# Reading a minibinder interface on a DUF1905 protein, swap by swap

The starting design is a 75-residue helical minibinder that lays its first two helices across a DUF1905 domain-containing protein. All structures and binding effects described here are computed, not measured.

Target sequence: MFVFDAELWVWDARRMDTWTFVTLPEDVSDQIRDIATPGAGFGAVKVRVGVGASNWSTSVFPDKQSGCYVLPIKAAVRKKNAIEAGDVVEVTVEVV

Starting design: QKSREERRREAARLYRKYLAEYERELREDGEESPEEVRRYRRWLARLAREYVDPGAGDEELSDEELDAYIARLLQ

Modelled complex:
């Protein structure tokens, strides 16, 4: 549904946390927000995600500071695709 | 309009829901990562805190403060 490039990065500029995720671009985030059901939970949106050889279902969550959604990239995906923080990867997201 | 206590109870429910879903995802992969679960809990705590107290997200909390918040949320 949406295809974009995103950098894997570690959250928490104050502490260099080991949490790895991507931020969905502003235009993709805006379109997903238009599709999302208002008032759902923490604003989470269920998605099907593709990165490299990995495809999985999960939720993206709104980040108030950026106004964009964030998507955790779990260790299993990072290991399978040999990617790490600082890498730019192509991400496919479909709202389900 | 929900009271703050009603929002806290709902946030606790949502926190547990999303955490259980993430833990299930990790188990299905055959990869258990206590560190990743710990980070996800802290991320959910930030969302829960904003849900209970709108505008609170402007104040960033340390990992220790987020862990303390989780303990209070789940009482």
């Amino acid at each position: 549904m949406f295809v974009f490039d995103a950098e894997l990065w570690v959250w928490d500029a104050r502490r260099m946390d080991t949490w790895t995720f991507v931020t969905l671009p502003e235009d993709v985030s805006d379109q997903i927000r238009d599709i999302a059901t208002p008032g759902a939970g923490f604003g989470a949106v269920k998605v099907r995600v593709g990165v490299g050889a990995s495809n999985w279902s999960t939720s993206v969550f709104p980040d108030k500071q950026s106004g964009c959604y964030v998507l955790p990239i779990k260790a299993a995906v990072r290991k399978k695709n040999a990617i790490e923080a600082g890498d730019v990867v192509e991400v496919t997201v479909e709202v389900v | 309009q929900k009271s703050r206590e009603e929002r806290r109870r709902e946030a606790a429910r949502l926190y547990r829901k999303y955490l259980a879903e993430y833990e299930r995802e990790l188990r299905e992969d055959g990869e258990e990562s206590p560190e990743e679960v710990r980070r996800y809990r802290r991320w959910l705590a930030r969302l829960a805190r904003e849900y209970v107290d709108p505008g609170a997200g402007d104040e960033e909390l340390s990992d220790e403060e987020l862990d303390a918040y989780i303990a209070r949320l789940l009482q």

Binder residues Ala11, Leu14, Tyr18, Leu44, Leu47, Ala48 and Tyr51 gather around the target's Phe42, while binder Trp43 meets target Trp11, Phe61 and Val70. Acidic binder side chains reach toward target Thr58, Lys74 and the helix that follows. Each round makes one or more swaps in the parent, meaning the best design so far.

## Round 1: p.Glu36Lys

The swap p.Glu36Lys is predicted to be strongly deleterious. In the parent, this helix 2 glutamate hydrogen-bonds to the backbone of target Ala75 and pairs with target Arg78. Lysine would plausibly be repelled by the target's Lys74 and Arg78, although the variant cannot be placed reliably enough to tell.

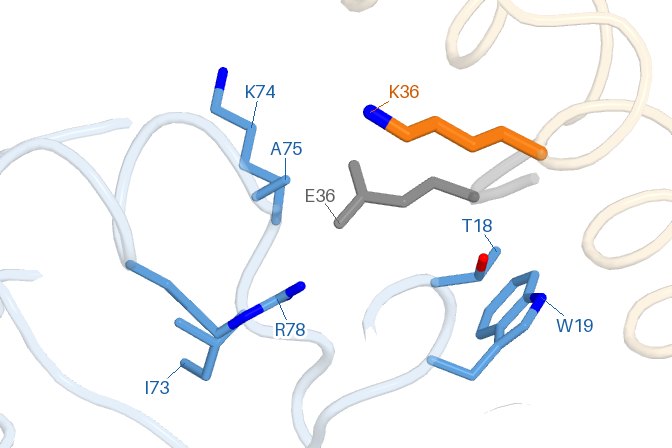
The p.Glu36Lys site, with the old side chain in gray, the new one in orange, and target residues including Lys74, Ala75 and Arg78 in blue. Dashes in these pictures mark polar contacts in a single prediction; the description keeps to bonds found in a majority of the models.

## Round 2: p.Glu25Arg and p.Arg39Lys

Together, p.Glu25Arg and p.Arg39Lys give a large predicted loss. The parent's Glu25, on helix 1, hydrogen-bonds to target Thr58, and its Arg39, on helix 2, lies against target Trp19 and pairs with Asp17. With no dependable bound structure for the variant, the blame cannot be divided.

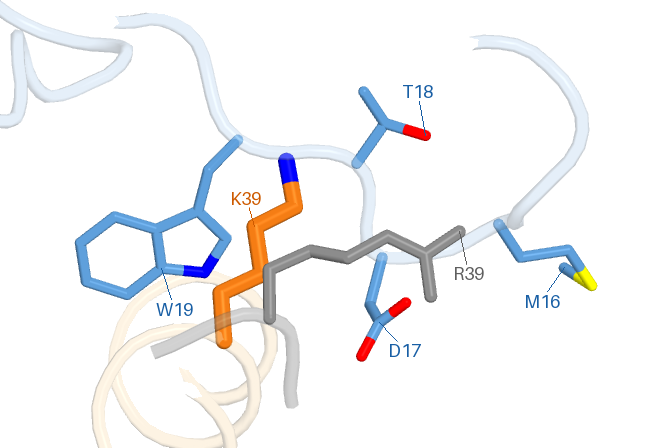
The p.Arg39Lys swap beside target Met16, Asp17, Thr18 and Trp19.

## Round 3: p.Tyr15Phe, p.Arg39Phe and p.Asp63Pro

Combining p.Tyr15Phe, p.Arg39Phe and p.Asp63Pro is predicted to strengthen binding, and this becomes the parent. Binder position 15 only grazes target Phe42 either way. The new Phe39 gives up the salt bridge to target Asp17 and rests on Thr18 and Trp19. On helix 3, Pro63 touches target Met16 and removes a negative charge near target Asp17. Relief of that repulsion may contribute, but no swap is isolated here.

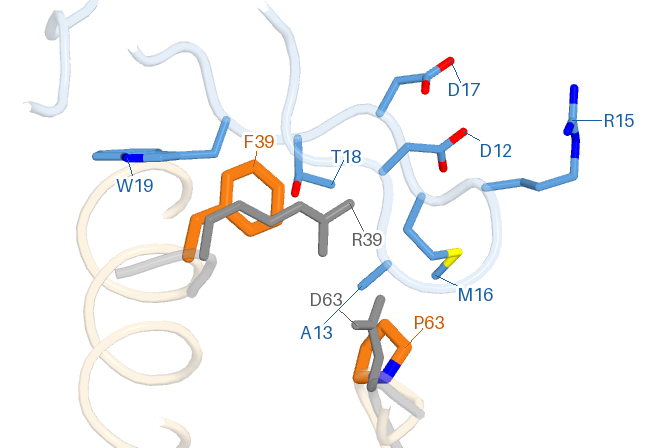
The p.Arg39Phe and p.Asp63Pro swaps with target residues including Met16, Asp17 and Trp19.

## Round 4: p.Glu25Trp, p.Arg46Val and p.Glu50Asp

The set p.Glu25Trp, p.Arg46Val and p.Glu50Asp is computed to be highly unfavorable. On helix 2, Val46 still touches target Trp11 and Asp50 still pairs with target Lys64. Binder Trp25 lies on target Ser57 and Thr58 but loses glutamate's hydrogen bond to Thr58 and salt bridge to Lys74. Binder Asp29 also loses its packing. Position 25 is the likeliest culprit, by inference.

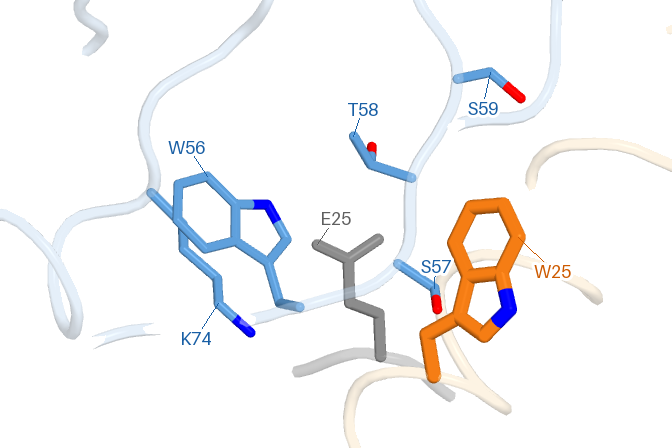
The p.Glu25Trp swap near target Ser57, Thr58 and Lys74.

## Round 5: p.Phe39Ser and p.Arg46Leu

Pairing p.Phe39Ser with p.Arg46Leu is predicted to be neutral, so the parent stays. Binder Ser39 keeps contact with target Trp19 but not Thr18, and binder Leu46 stays on target Trp11. Salt bridges appear from binder Glu36 and Glu60 to target Arg78 and Arg14, possibly offsetting lost packing. In this combination, a ring at position 39 appears dispensable.

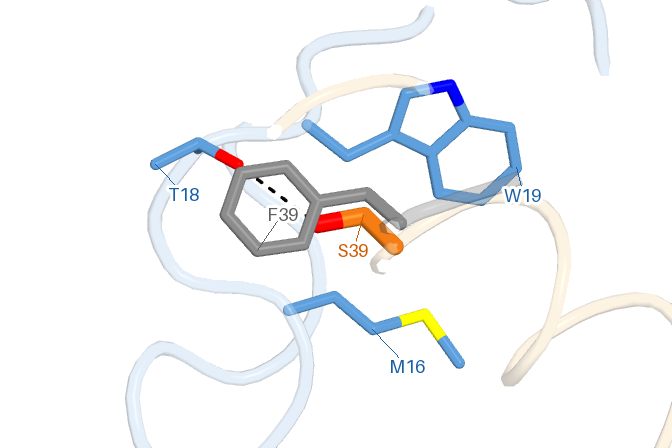
The p.Phe39Ser swap with target Met16, Thr18 and Trp19.

## Round 6: p.Glu25Tyr

On its own, p.Glu25Tyr is predicted to weaken binding sharply. The tyrosine packs against target Trp56 and Lys74, hydrogen-bonding to the former and, through its backbone, to the latter. These contacts apparently cannot replace a compact carboxylate that both bonds to target Thr58 and balances the charge of Lys74.

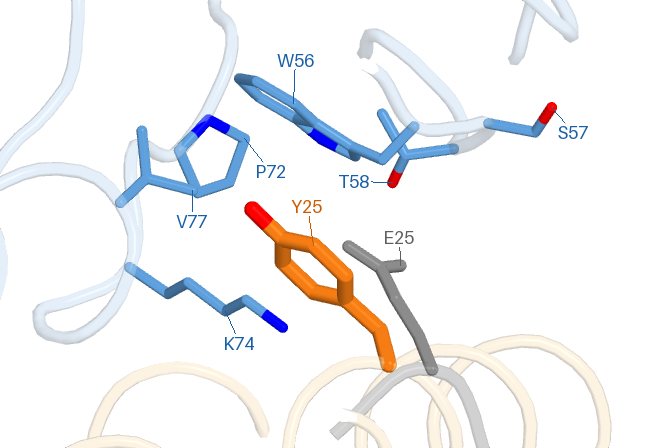
The p.Glu25Tyr swap among target residues including Trp56, Thr58 and Lys74.

## Round 7: p.Asp29Ser

The swap p.Asp29Ser is expected to hurt. Near the end of helix 1, the parent's aspartate sits against target Lys74 and Ala76 and forms a salt bridge with the lysine. Serine hardly reaches Lys74, so it probably surrenders both packing and charge pairing with nothing in return.

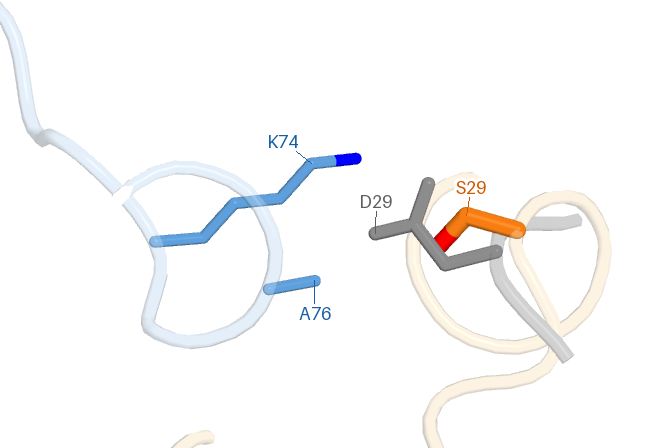
The p.Asp29Ser swap facing target Lys74 and Ala76.

## Round 8: p.Pro63Ser

With p.Pro63Ser, predicted binding is essentially unchanged, and proline is retained. Either residue contacts target Met16. Proline's rigid ring therefore seems unnecessary; if this position contributes in round 3, removal of the aspartate is the more plausible reason.

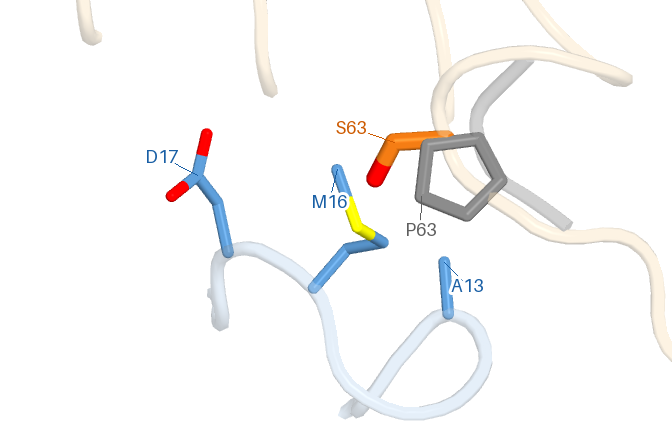
The p.Pro63Ser swap next to target Ala13, Met16 and Asp17.

## Round 9: p.Trp43Glu and p.Tyr51Ile

Introducing p.Trp43Glu and p.Tyr51Ile, both on helix 2, brings a steep predicted loss. Binder Ile51 still meets target Phe42. The parent's Trp43 nestles among target Phe21, Phe61, Val70 and Pro72, whereas glutamate finds no lasting contact. Offering a charge to this hydrophobic patch is the likely problem, though the isoleucine may share the cost.

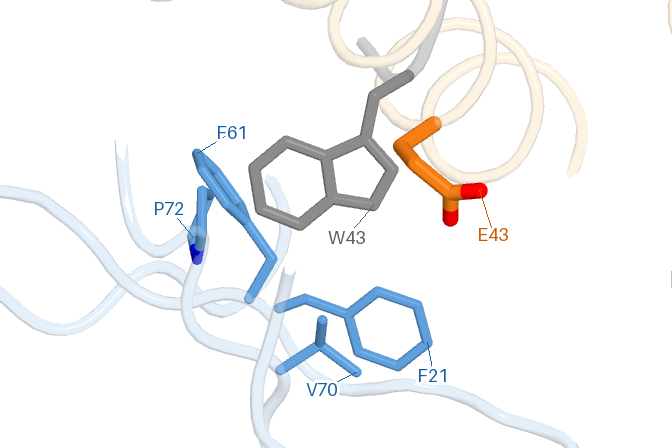
The p.Trp43Glu swap with target Phe21, Phe61, Val70 and Pro72.

## Round 10: p.Ala11Glu, p.Glu36Leu and p.Leu47Phe

The trio p.Ala11Glu, p.Glu36Leu and p.Leu47Phe is predicted to be severely deleterious. The bound arrangement is uncertain, leaving only the parent's contacts as clues. Binder Glu11 would put a charge by target Phe42, binder Leu36 has no side-chain acceptor for the backbone of target Ala75, and binder Phe47 might crowd target Phe42 and Phe61.

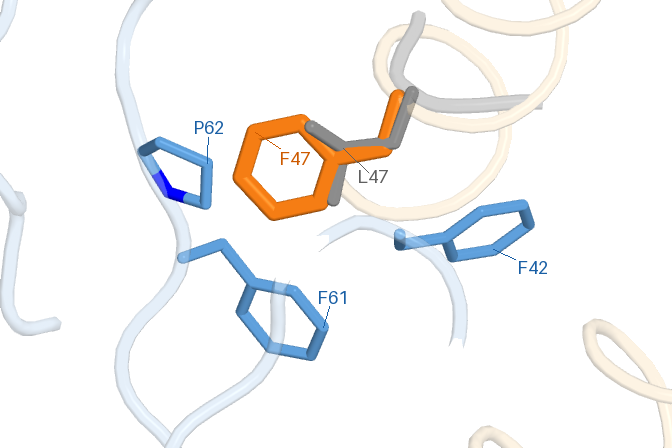
The p.Leu47Phe swap, with the variant overlaid on the parent's pose, near target Phe42, Phe61 and Pro62.

## Round 11: p.Trp43Tyr

The single swap p.Trp43Tyr is predicted to be beneficial and is carried forward. Tyrosine keeps the contacts with target Phe21, Phe61 and Val70, leaves Pro72, and adds Trp11 and Trp19. On helix 1, Tyr18 and Tyr22 gain packing against target Ser59 and Lys74, while binder Asp29 loses its packing on Lys74. The smaller ring may let the binder settle better against the aromatic patch.

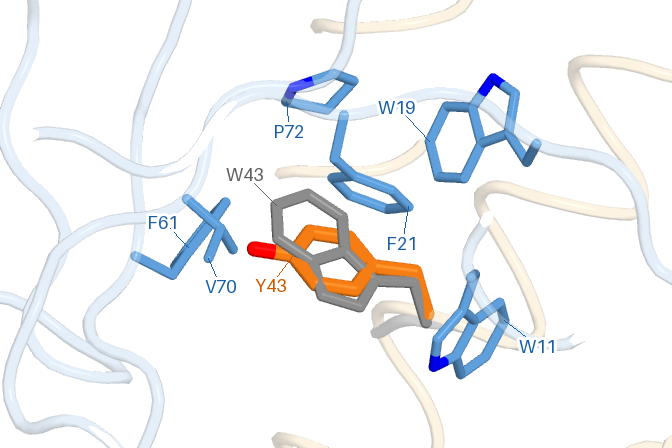
The p.Trp43Tyr swap amid target residues including Trp11, Trp19, Phe21 and Phe61.

## Round 12: p.Ser62Asp

Making p.Ser62Asp is computed to be neutral, and the swap is not kept. This binder loop position only brushes target Arg15 before and after, probably too loosely for an added charge to matter. A new salt bridge between binder Glu31 and target Lys79 brings no evident net benefit.

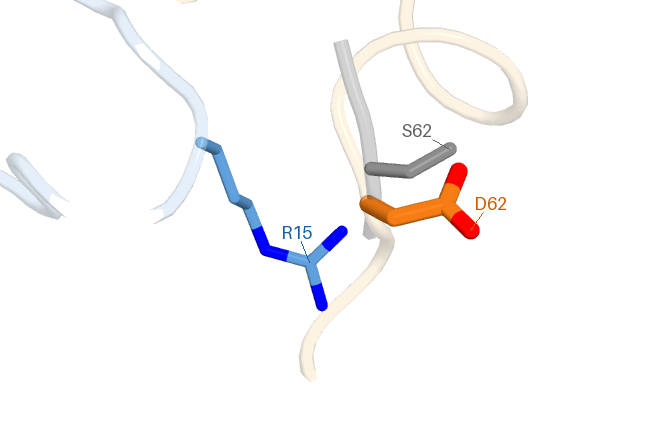
The p.Ser62Asp swap and target Arg15.

## Round 13: p.Phe15Ile, p.Glu25Tyr and p.Glu31Leu

Taken together, p.Phe15Ile, p.Glu25Tyr and p.Glu31Leu are expected to hurt badly. Binder Ile15 and loop residue Leu31 make fuller contact with target Phe42 and Ala76, respectively. Binder Tyr25, however, touches only target Ser57, abandoning Thr58 and Lys74. Round 6 suggests that this swap could account for the result.

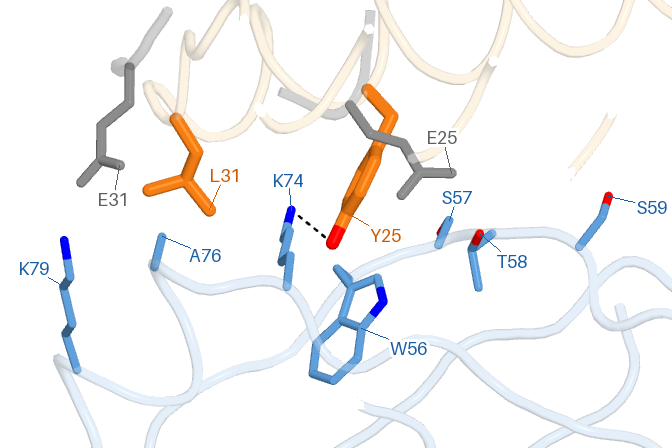
The p.Glu25Tyr and p.Glu31Leu swaps with target residues including Ser57, Thr58, Lys74 and Ala76.

## Round 14: p.Ala11Leu

The swap p.Ala11Leu is predicted to weaken binding. Alanine on helix 1 fits against target Phe42, yet the larger leucine scarcely contacts it. Binder Leu44 picks up that ring, and binder Glu50 loses its salt bridge to target Lys64, suggesting that the extra bulk shifts the fit.

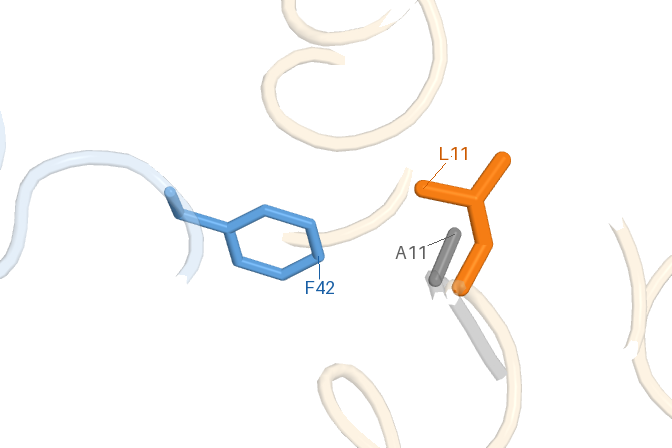
The p.Ala11Leu swap beside target Phe42.

## Round 15: p.Tyr18Phe and p.Asp29Met

The helix 1 pair p.Tyr18Phe and p.Asp29Met gives a predicted gain and becomes the parent. Binder Phe18 loses a hydrogen bond to the backbone of target Gly41 but stays against Phe42, Ala44, Ser59 and Phe61. Binder Met29 trades the salt bridge for packing across target Trp56, Lys74, Ala76 and Val77. That broader nonpolar contact is an attractive explanation, but neither swap is tested alone.

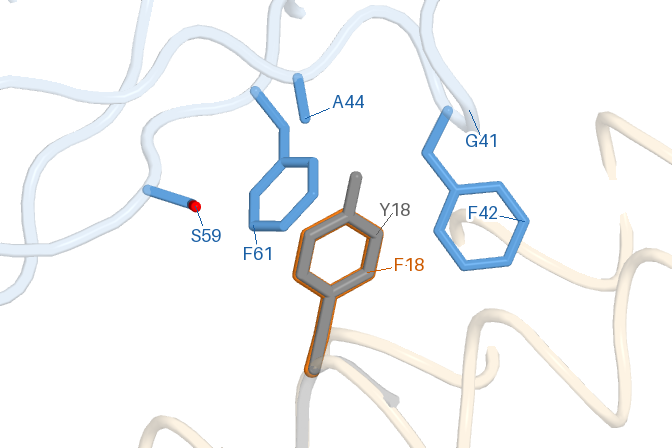
The p.Tyr18Phe swap with target Gly41, Phe42, Ala44, Ser59 and Phe61.

## Round 16: p.Phe39Lys

The swap p.Phe39Lys is computed to be very unfavorable. The parent's phenylalanine spans the target loop from Met16 to Trp19, while lysine keeps only Thr18 and Trp19. Since serine is tolerated in round 5, lost packing alone is a poor explanation. Partly burying lysine's charge without a salt bridge may be the cost.

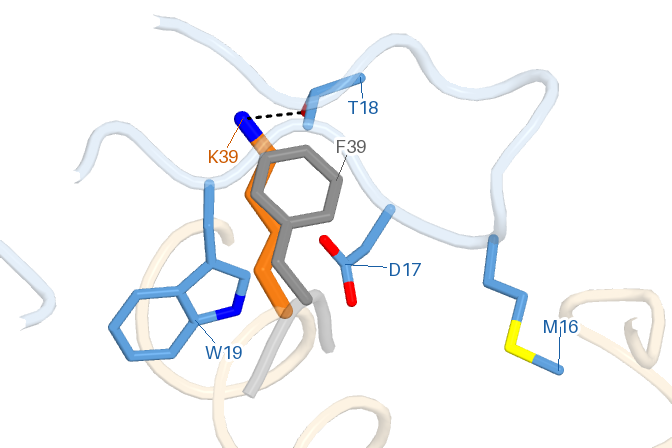
The p.Phe39Lys swap against target Met16, Asp17, Thr18 and Trp19.

## What this target wants from a binder

The best design overall comes from round 15 and is a large predicted gain over the start. It carries p.Tyr15Phe, p.Tyr18Phe, p.Asp29Met, p.Arg39Phe, p.Trp43Tyr and p.Asp63Pro.

Final design: QKSREERRREAARLFRKFLAEYERELREMGEESPEEVRFYRRYLARLAREYVDPGAGDEELSPEELDAYIARLLQ

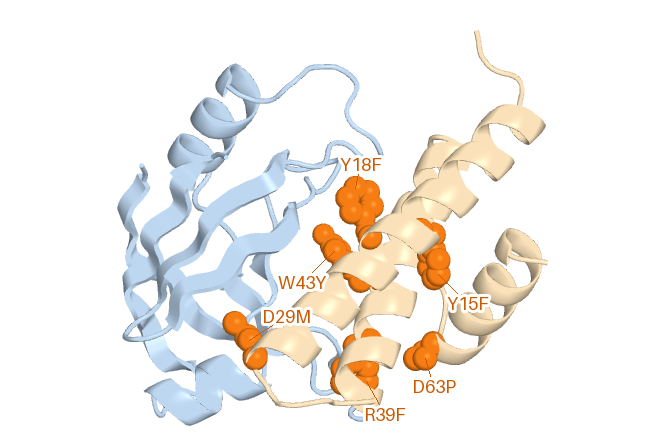
The whole final complex, with the target in pale blue, the binder in pale orange and side chains that differ from the start as orange spheres.

The predictions favor a hydrophobic face over target Phe42 and Phe61, built from binder Leu14, Phe18, Leu44, Leu47, Ala48 and Tyr51, with a small alanine at position 11. Binder position 43 suits an aromatic ring, tyrosine more than tryptophan.

Around target Thr58 and Lys74, they favor keeping binder Glu25. Binder Glu36, bonded to the backbone of target Ala75, also looks worth preserving. Binder position 29 does best with a side chain that engages the target, as aspartate does by charge pairing and methionine, tested alongside Phe18, does by packing. Phenylalanine at binder position 39 covers the target's Trp19 loop, though serine passes in one combination, and binder positions 62 and 63 tolerate modest changes.

On the binder, the predictions argue against bulky aromatics at 25, lysine at 36 or 39, serine at 29, leucine at 11 and, less directly, a charge at 43.